Interviewer: A phenylalanine sits on a helix beside an exposed strand of our target, an archaeal exonuclease domain-containing protein.

The target sequence is: MSDNEYTVLDIETTGLSKYTNKITEIAAIKLKGKKVVGEYQTLINPKTPIPSFITKLTGINDEMVKDSPIIQEALPDFLKFLGDSTLVAHNATFDHGFISYNAKKHLKNNMKNNRLCTRKLANRLLPNLPRKRLEDLCKLFNIKNEQAHRAMGDTKATVKIFKKFWTMMRLANIKTHEEILKFEKTPPSKIVLKTK

The starting nanobody is: QVQLVESGGGLVQVGGSLRLSCVVSGSDFKKSDVGWYRQAPGKRREMVADIKSKGATIYAGSVKGRFTISRDNAKKTSYLQMNNVKPEDTGVYYCRLENGGTYWGQGTQVTVSS

Here is the predicted structure of the unmutated complex.
Amino acid sequence: MSDNEYTVLDIETTGLSKYTNKITEIAAIKLKGKKVVGEYQTLINPKTPIPSFITKLTGINDEMVKDSPIIQEALPDFLKFLGDSTLVAHNATFDHGFISYNAKKHLKNNMKNNRLCTRKLANRLLPNLPRKRLEDLCKLFNIKNEQAHRAMGDTKATVKIFKKFWTMMRLANIKTHEEILKFEKTPPSKIVLKTK
Amino acid sequence: QVQLVESGGGLVQVGGSLRLSCVVSGSDFKKSDVGWYRQAPGKRREMVADIKSKGATIYAGSVKGRFTISRDNAKKTSYLQMNNVKPEDTGVYYCRLENGGTYWGQGTQVTVSS
């Protein structure tokens, strides 16, 4: 475990489709073990008007991003920050999908990073919790999500949740990187947690 | 000719604050990336913070939440605000400019004392 690096990230976008919508913010925190080893943050100019309902949801408007890098300018630095680490996100298919699509499209980069979804981990570790939104997990663990930078706030919250899940998995004898990846892929109905 | 001049170093008590400045001349500052690095005695120079020409930031984990990098393109200046300093923050702090070439300042000493 101590040799594996995890990059916890959150993105903001103009919508839900990686094909038609654009990234507007990236925030990421790199972990080696439980230690934070780096932090990345940027707004992104999507080169298209941000819909008003997205501004209401994210707090990001056209004026905020007008002088920010476009995705082609930001992505090389972000991918260098990410390296070969495992990508961690709450609903990782969404975040990985947007990043990998843009990396392929703009840089011809076929990302090979493993991914780990904290929502999927929650489904396996917390089967009795009815909803596993980030806010629900923060409430359960008494984690405050201060909103100094919206994507960074959610990234910090996800780091704290991931560390909680890391401890829970180790207590259940799920300790290695490979075991964690397998656990996240194992159907919840087949999970038998052994604690000591 | 590109010149980077760091200033603002000195003695600071543990838990205190200090602001470093890096004034750049002889380069197109607004199109450049600017970083702060530090070197403690007997250790390698390490990245502390970096701010890209269009505002993306990168921080080392050791300074997360305590240091803030910024830039003022009109003054061709980068700042490193150091808050809640610790003894391990002691070292020579170097400004680095990247714009196709890599340029370094001569450094400014920061010493954290109890």
């Amino acid at each position: 475990m101590s040799d594996n690096e995890y990059t916890v990230l959150d993105i903001e976008t103009t919508g839900l489709s990686k094909y038609t919508n654009k990234i507007t913010e990236i925030a990421a925190i790199k972990l080696k073990g439980k230690k934070v080893v780096g932090e990345y943050q940027t707004l992104i100019n999507p080169k298209t008007p941000i819909p008003s309902f997205i501004t209401k949801l994210t707090g990001i408007n056209d004026e905020m991003v007008k002088d920010s890098p476009i995705i082609q300018e930001a992505l090389p630095d972000f991918l260098k920050f990410l390296g070969d680490s495992t990508l961690v996100a709450h609903n990782a298919t969404f975040d990985h999908g947007f990043i990998s699509y843009n990396a392929k499209k703009h840089l011809k980069n076929n990302m090979k990073n493993n991914r780990l979804c904290t929502r999927k981990l929650a489904n396996r570790l917390l089967p009795n919790l009815p909803r596993k939104r980030l806010e629900d997990l923060c409430k359960l663990f008494n984690i405050k999500n201060e909103q100094a930078h919206r994507a960074m706030g959610d990234t910090k919250a996800t780091v704290k949740i991931f560390k909680k899940f890391w401890t829970m998995m180790r207590l259940a004898n799920i300790k290695t990187h490979e075991e964690i990846l397998k656990f996240e892929k194992t159907p919840p109905s087949k999970i038998v947690l052994k604690t000591k | 000719q590109v010149q980077l001049v760091e200033s603002g170093g000195g003695l600071v008590q543990v838990g205190g604050s200090l602001r470093l400045s890096c004034v750049v001349s002889g380069s197109d500052f607004k199109k450049s990336d600017v970083g702060w690095y530090r070197q403690a005695p007997g250790k390698r120079r390490e990245m502390v913070a970096d701010i890209k020409s269009k505002g993306a930031t990168i921080y080392a984990g050791s300074v997360k939440g305590r240091f803030t990098i910024s830039r003022d393109n009109a003054k061709k200046t980068s700042y490193l605000q150091m808050n809640n300093v610790k003894p391990e923050d002691t070292g020579v702090y170097y400004c680095r400019l990247e714009n196709g070439g890599t340029y370094w300042g001569q450094g400014t000493q920061v010493t954290v004392s109890s």

With each chain numbered sequentially, how do they meet?

Designer: The binder's CDR2 runs along that strand, making backbone hydrogen bonds to the target's Glu39 and Gln41, and reaches the phenylalanine, Phe81. All complexes here are models, and every binding outcome is a prediction drawn from them. Each mutation is made on the template, the best design so far, and judged against it.

Interviewer: In CDR2, Thr57 makes the backbone bond to the target's Gln41. What does T57E do?

Designer: It is predicted to weaken binding greatly, and the model finds no reliable pose. Glutamate may suit strand pairing less than threonine does, or its charge may be unwelcome near the target's acidic residues.

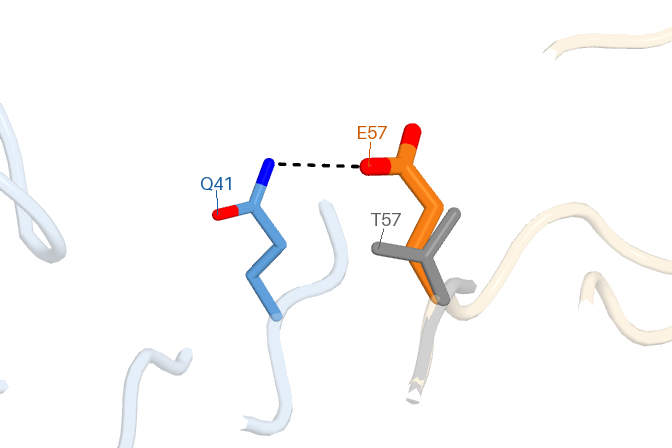
T57E near the target's Gln41, with the old side chain gray, the new one orange and target residues blue. Only one of the repeated predictions is pictured each time, with dashes for its possible hydrogen bonds; the text counts only contacts that most of the models share.

Interviewer: The binder's Lys54 lies against the target's Ser68, Pro69 and Glu73, forming a salt bridge with Glu73. How about K54L?

Designer: Predicted binding is far weaker, with no dependable placement. Leucine offers a nonpolar surface but no charge, so losing the salt bridge is the likely cost.

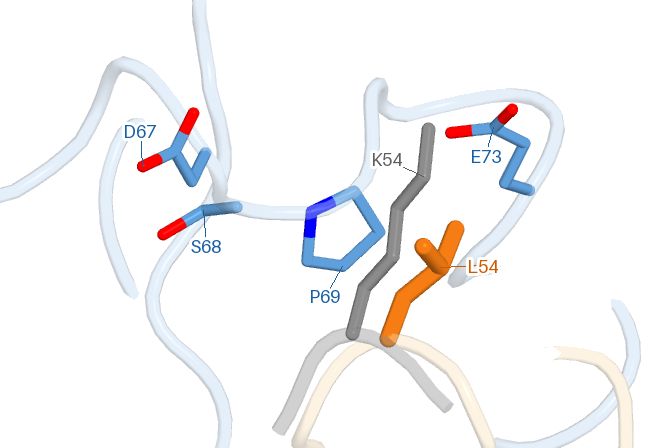
K54L with the target's Asp67, Ser68, Pro69 and Glu73.

Interviewer: Ile58, also in CDR2, rests on the target's Tyr40 and Phe81. What happens with I58F?

Designer: It is predicted to strengthen binding and becomes the template. Phe58 touches the same residues, and its ring probably fits their aromatic surface better. The gain comes even though the binder's Lys52 stops packing against Asp77, and its Ala56 against Thr42.

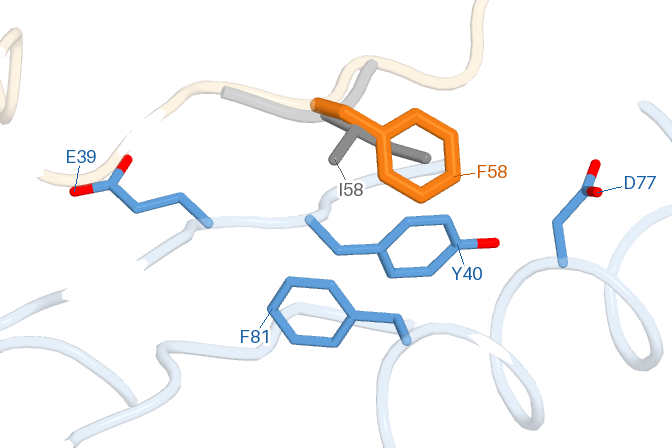
I58F with the target's Glu39, Tyr40, Asp77 and Phe81.

Interviewer: And F58W, replacing that ring on Tyr40 and Phe81?

Designer: The design is much less likely to bind, by the model. Tryptophan keeps Phe81 but trades Tyr40 for the target's Lys80, suggesting it is too bulky to sit as phenylalanine does.

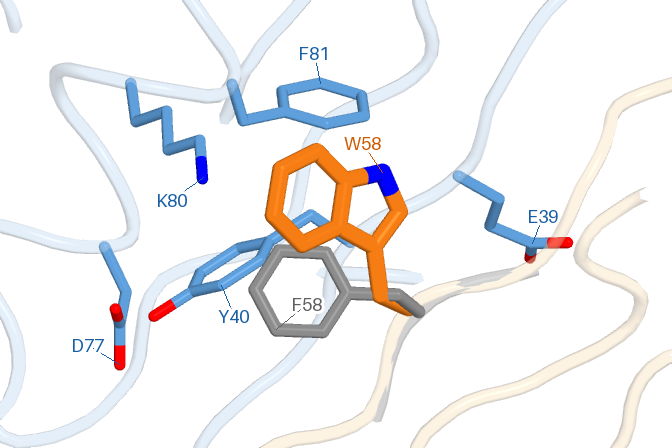
F58W with the target's Glu39, Tyr40, Asp77, Lys80 and Phe81.

Interviewer: F58Y adds a hydroxyl to the ring in the same aromatic patch. How does it fare?

Designer: It is predicted to be strongly deleterious, and no convincing complex emerges. The hydroxyl may lack room or a hydrogen-bonding partner.

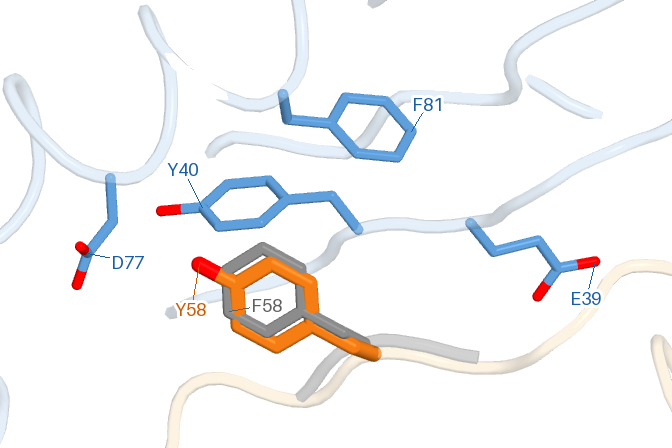
F58Y with the target's Glu39, Tyr40, Asp77 and Phe81.

Interviewer: The binder's Ala56 now only grazes the target's Tyr40, Gln41 and Thr42. What about A56M?

Designer: Predicted binding is much weaker, and the pose becomes uncertain. Light contact need not mean spare room: methionine may crowd the paired strands.

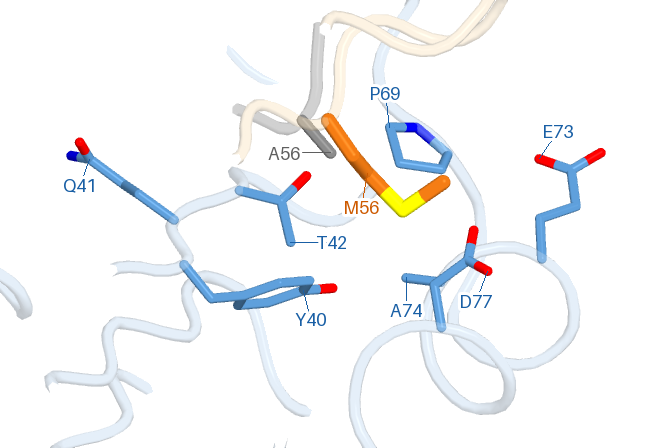
A56M amid target residues including Tyr40, Gln41 and Thr42.

Interviewer: What does F58P do in place of the ring against Tyr40 and Phe81?

Designer: It is predicted to weaken binding sharply, leaving no trustworthy pose. Proline removes the ring and constrains the backbone, probably disturbing the strand pairing on either side.

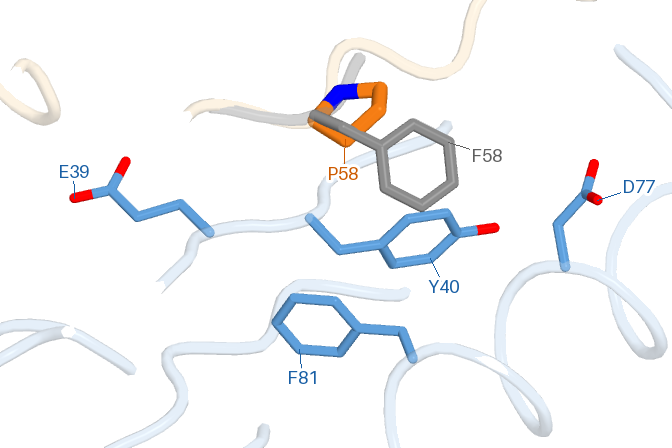
F58P laid onto the earlier design's pose, with the target's Glu39, Tyr40, Asp77 and Phe81.

Interviewer: Tyr59 in CDR2 leans on the target's Glu39 and bonds to it backbone to backbone. And Y59F?

Designer: That is predicted to be neutral, so the template stays. The backbone bond survives while the packing goes, suggesting that neither that packing nor the hydroxyl adds much.

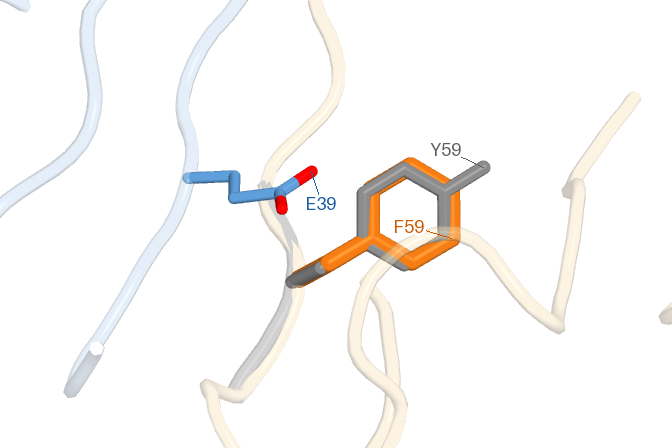
Y59F beside the target's Glu39.

Interviewer: Over in CDR3, Glu98 has no consistent contact with the target. What of E98D?

Designer: Predicted binding is essentially unchanged, and the mutation is not kept. Aspartate makes no lasting contact either, which probably explains why shortening the side chain matters little.

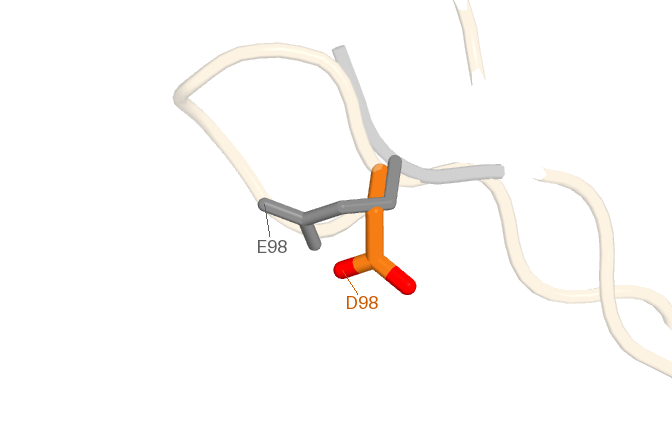
E98D, with no target residue close enough to draw.

Interviewer: How does F58H do, putting a different ring by Tyr40 and Phe81?

Designer: By the model, it is far less likely to bind, with no settled pose. Histidine is smaller and more polar, presumably a poor match for this hydrophobic patch.

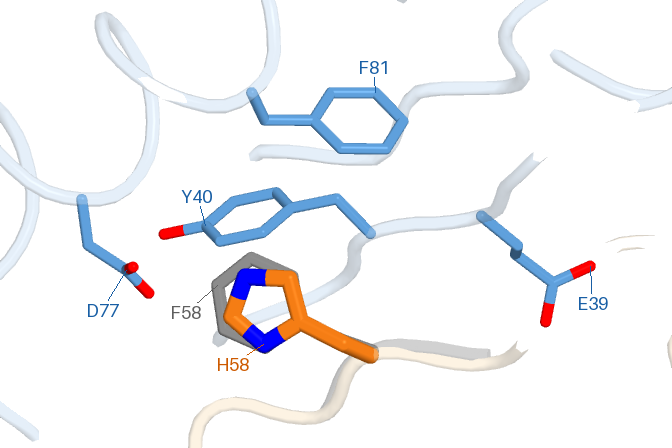
F58H with the target's Glu39, Tyr40, Asp77 and Phe81.

Interviewer: And F58M, a flexible chain for those same aromatic partners?

Designer: It is predicted to weaken binding. Methionine still reaches both, and the binder's Ala56 regains its packing on Thr42. Touching the same residues seems insufficient without a flat, rigid ring.

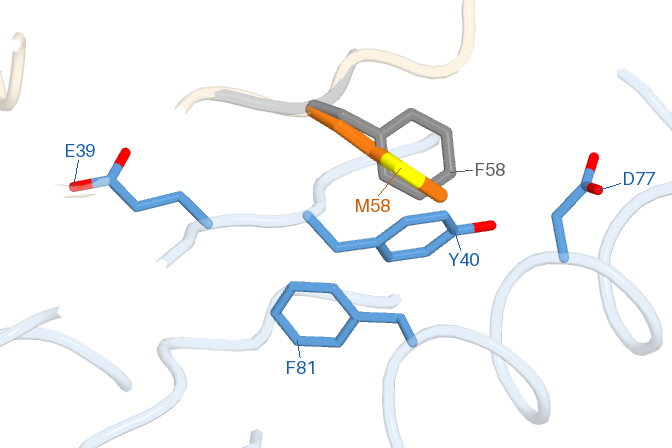
F58M with the target's Glu39, Tyr40, Asp77 and Phe81.

Interviewer: What if F58S puts serine next to Tyr40 and Phe81?

Designer: The mutation is predicted to be highly deleterious, and the binder cannot be placed with confidence. Small, polar serine probably leaves the patch uncovered.

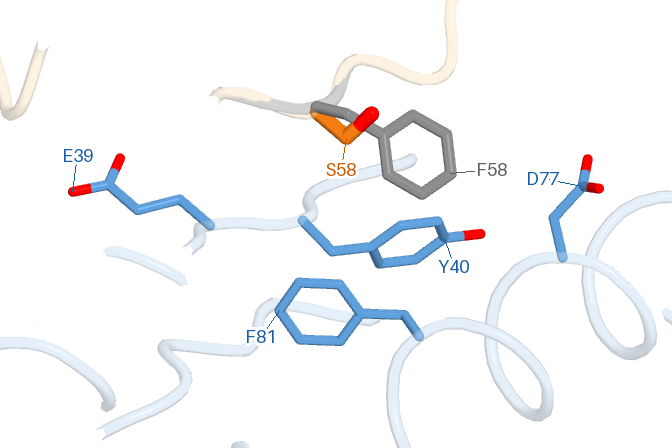
F58S with the target's Glu39, Tyr40, Asp77 and Phe81.

Interviewer: Return to the binder's Lys54, with its packing on Ser68 and Pro69 and its bridge to Glu73. What does K54S give?

Designer: Far weaker predicted binding, without a credible pose. Neither polar serine nor nonpolar leucine substitutes, which points to a need for lysine's charge and reach.

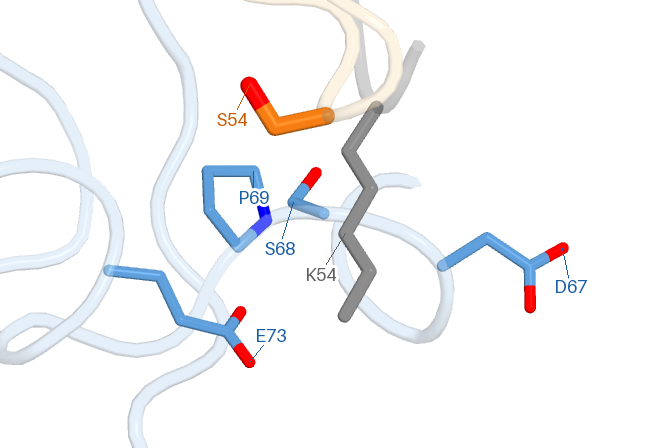
K54S with the target's Asp67, Ser68, Pro69 and Glu73.

Interviewer: Its neighbor Gly55 makes no regular contact with the target. How about G55Y?

Designer: That design is less likely to bind, by the model. Tyrosine just brushes the target's Asp67, which doesn't explain the loss. The CDR2 turn may depend on glycine's flexibility.

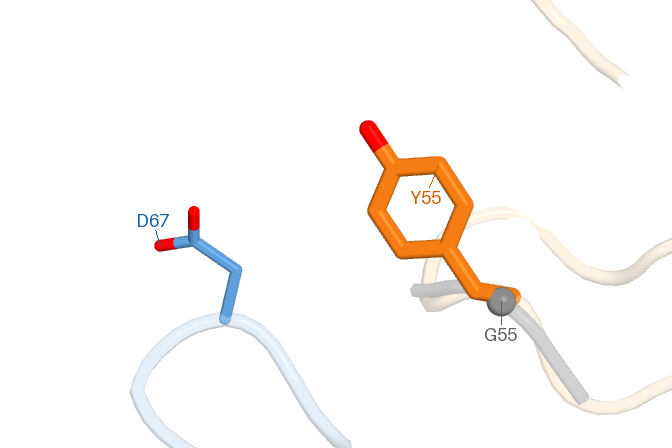
G55Y near the target's Asp67.

Interviewer: Y59G removes the binder side chain that leans on Glu39, at a position that also bonds to its backbone. What follows?

Designer: Predicted binding is stronger, and this becomes the template, carrying I58F with it. Gly59 keeps the backbone bond, and the backbone of framework Gly65 gains a hydrogen bond to Glu39. Removing the ring, which Y59F retained, may let the framework settle closer.

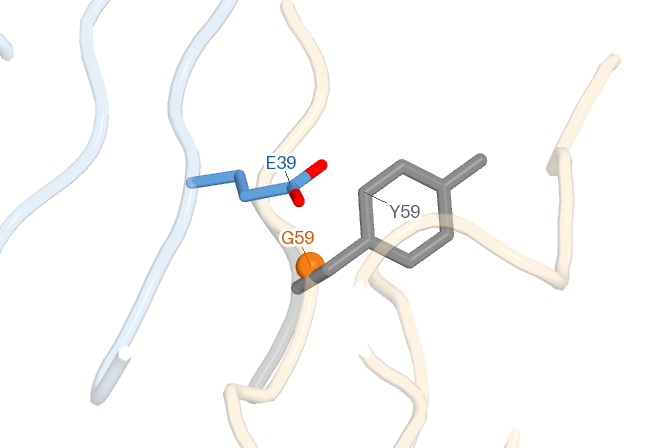
Y59G beside the target's Glu39.

Interviewer: In this template, Phe58 contacts the target's Asp77 as well as Tyr40 and Phe81. What does the reversion F58I do?

Designer: It is predicted to be deleterious. Isoleucine only skims Glu39 and Tyr40 and loses Phe81, so the ring appears to matter alongside Gly59 too.

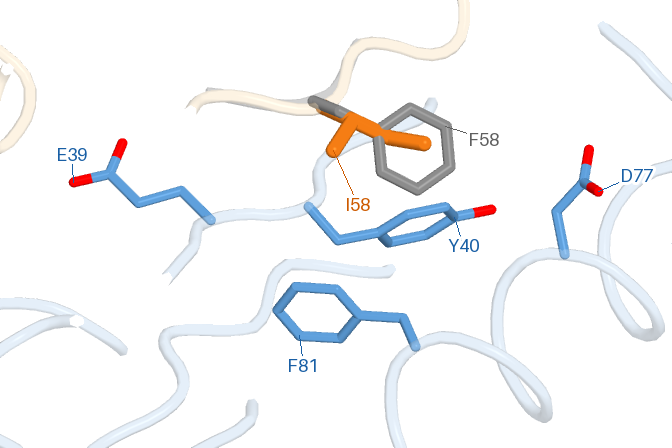
F58I with the target's Glu39, Tyr40, Asp77 and Phe81.

Interviewer: And F58L, at that same meeting of Tyr40, Asp77 and Phe81?

Designer: Predicted binding is weaker. Leucine packs only against Phe81, probably because it lacks the breadth to span the patch.

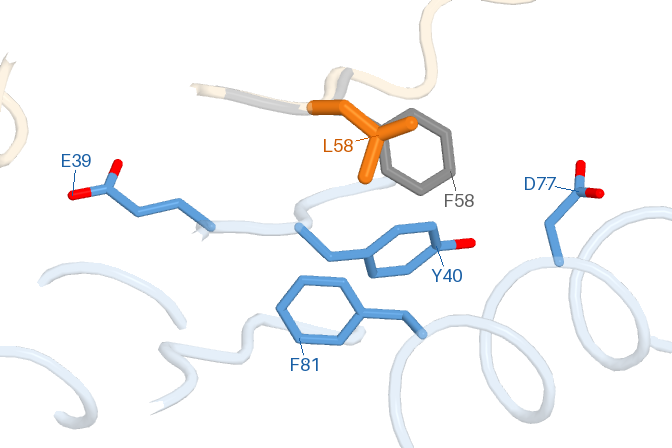
F58L with the target's Glu39, Tyr40, Asp77 and Phe81.

Interviewer: Which design comes out best overall?

Designer: The one carrying I58F and Y59G. It is predicted to bind more strongly than the starting nanobody, with a confidently modeled interface.

Its sequence is: QVQLVESGGGLVQVGGSLRLSCVVSGSDFKKSDVGWYRQAPGKRREMVADIKSKGATFGAGSVKGRFTISRDNAKKTSYLQMNNVKPEDTGVYYCRLENGGTYWGQGTQVTVSS

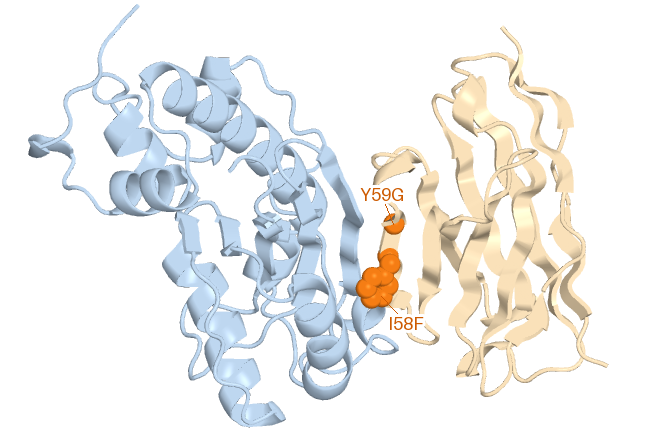
The final complex, with the target pale blue, the binder pale orange and the side chains changed from the start as orange spheres.

Interviewer: So what does this target want from a binder?

Designer: The predictions favor a CDR2 paired with the target's strand, through backbone bonds from Thr57 to Gln41 and from Gly59 to Glu39, supported by the binder's Gly65. They favor lysine at binder position 54 to reach Glu73, and phenylalanine at 58 to cover Tyr40, Asp77 and Phe81. At 59, glycine does better than either ring tried.

They argue against uncharged replacements at 54, glutamate at 57, and bulk in place of Gly55 or Ala56. At 58, the aliphatic residues and methionine fall short, while larger rings, polar side chains and proline fare worst.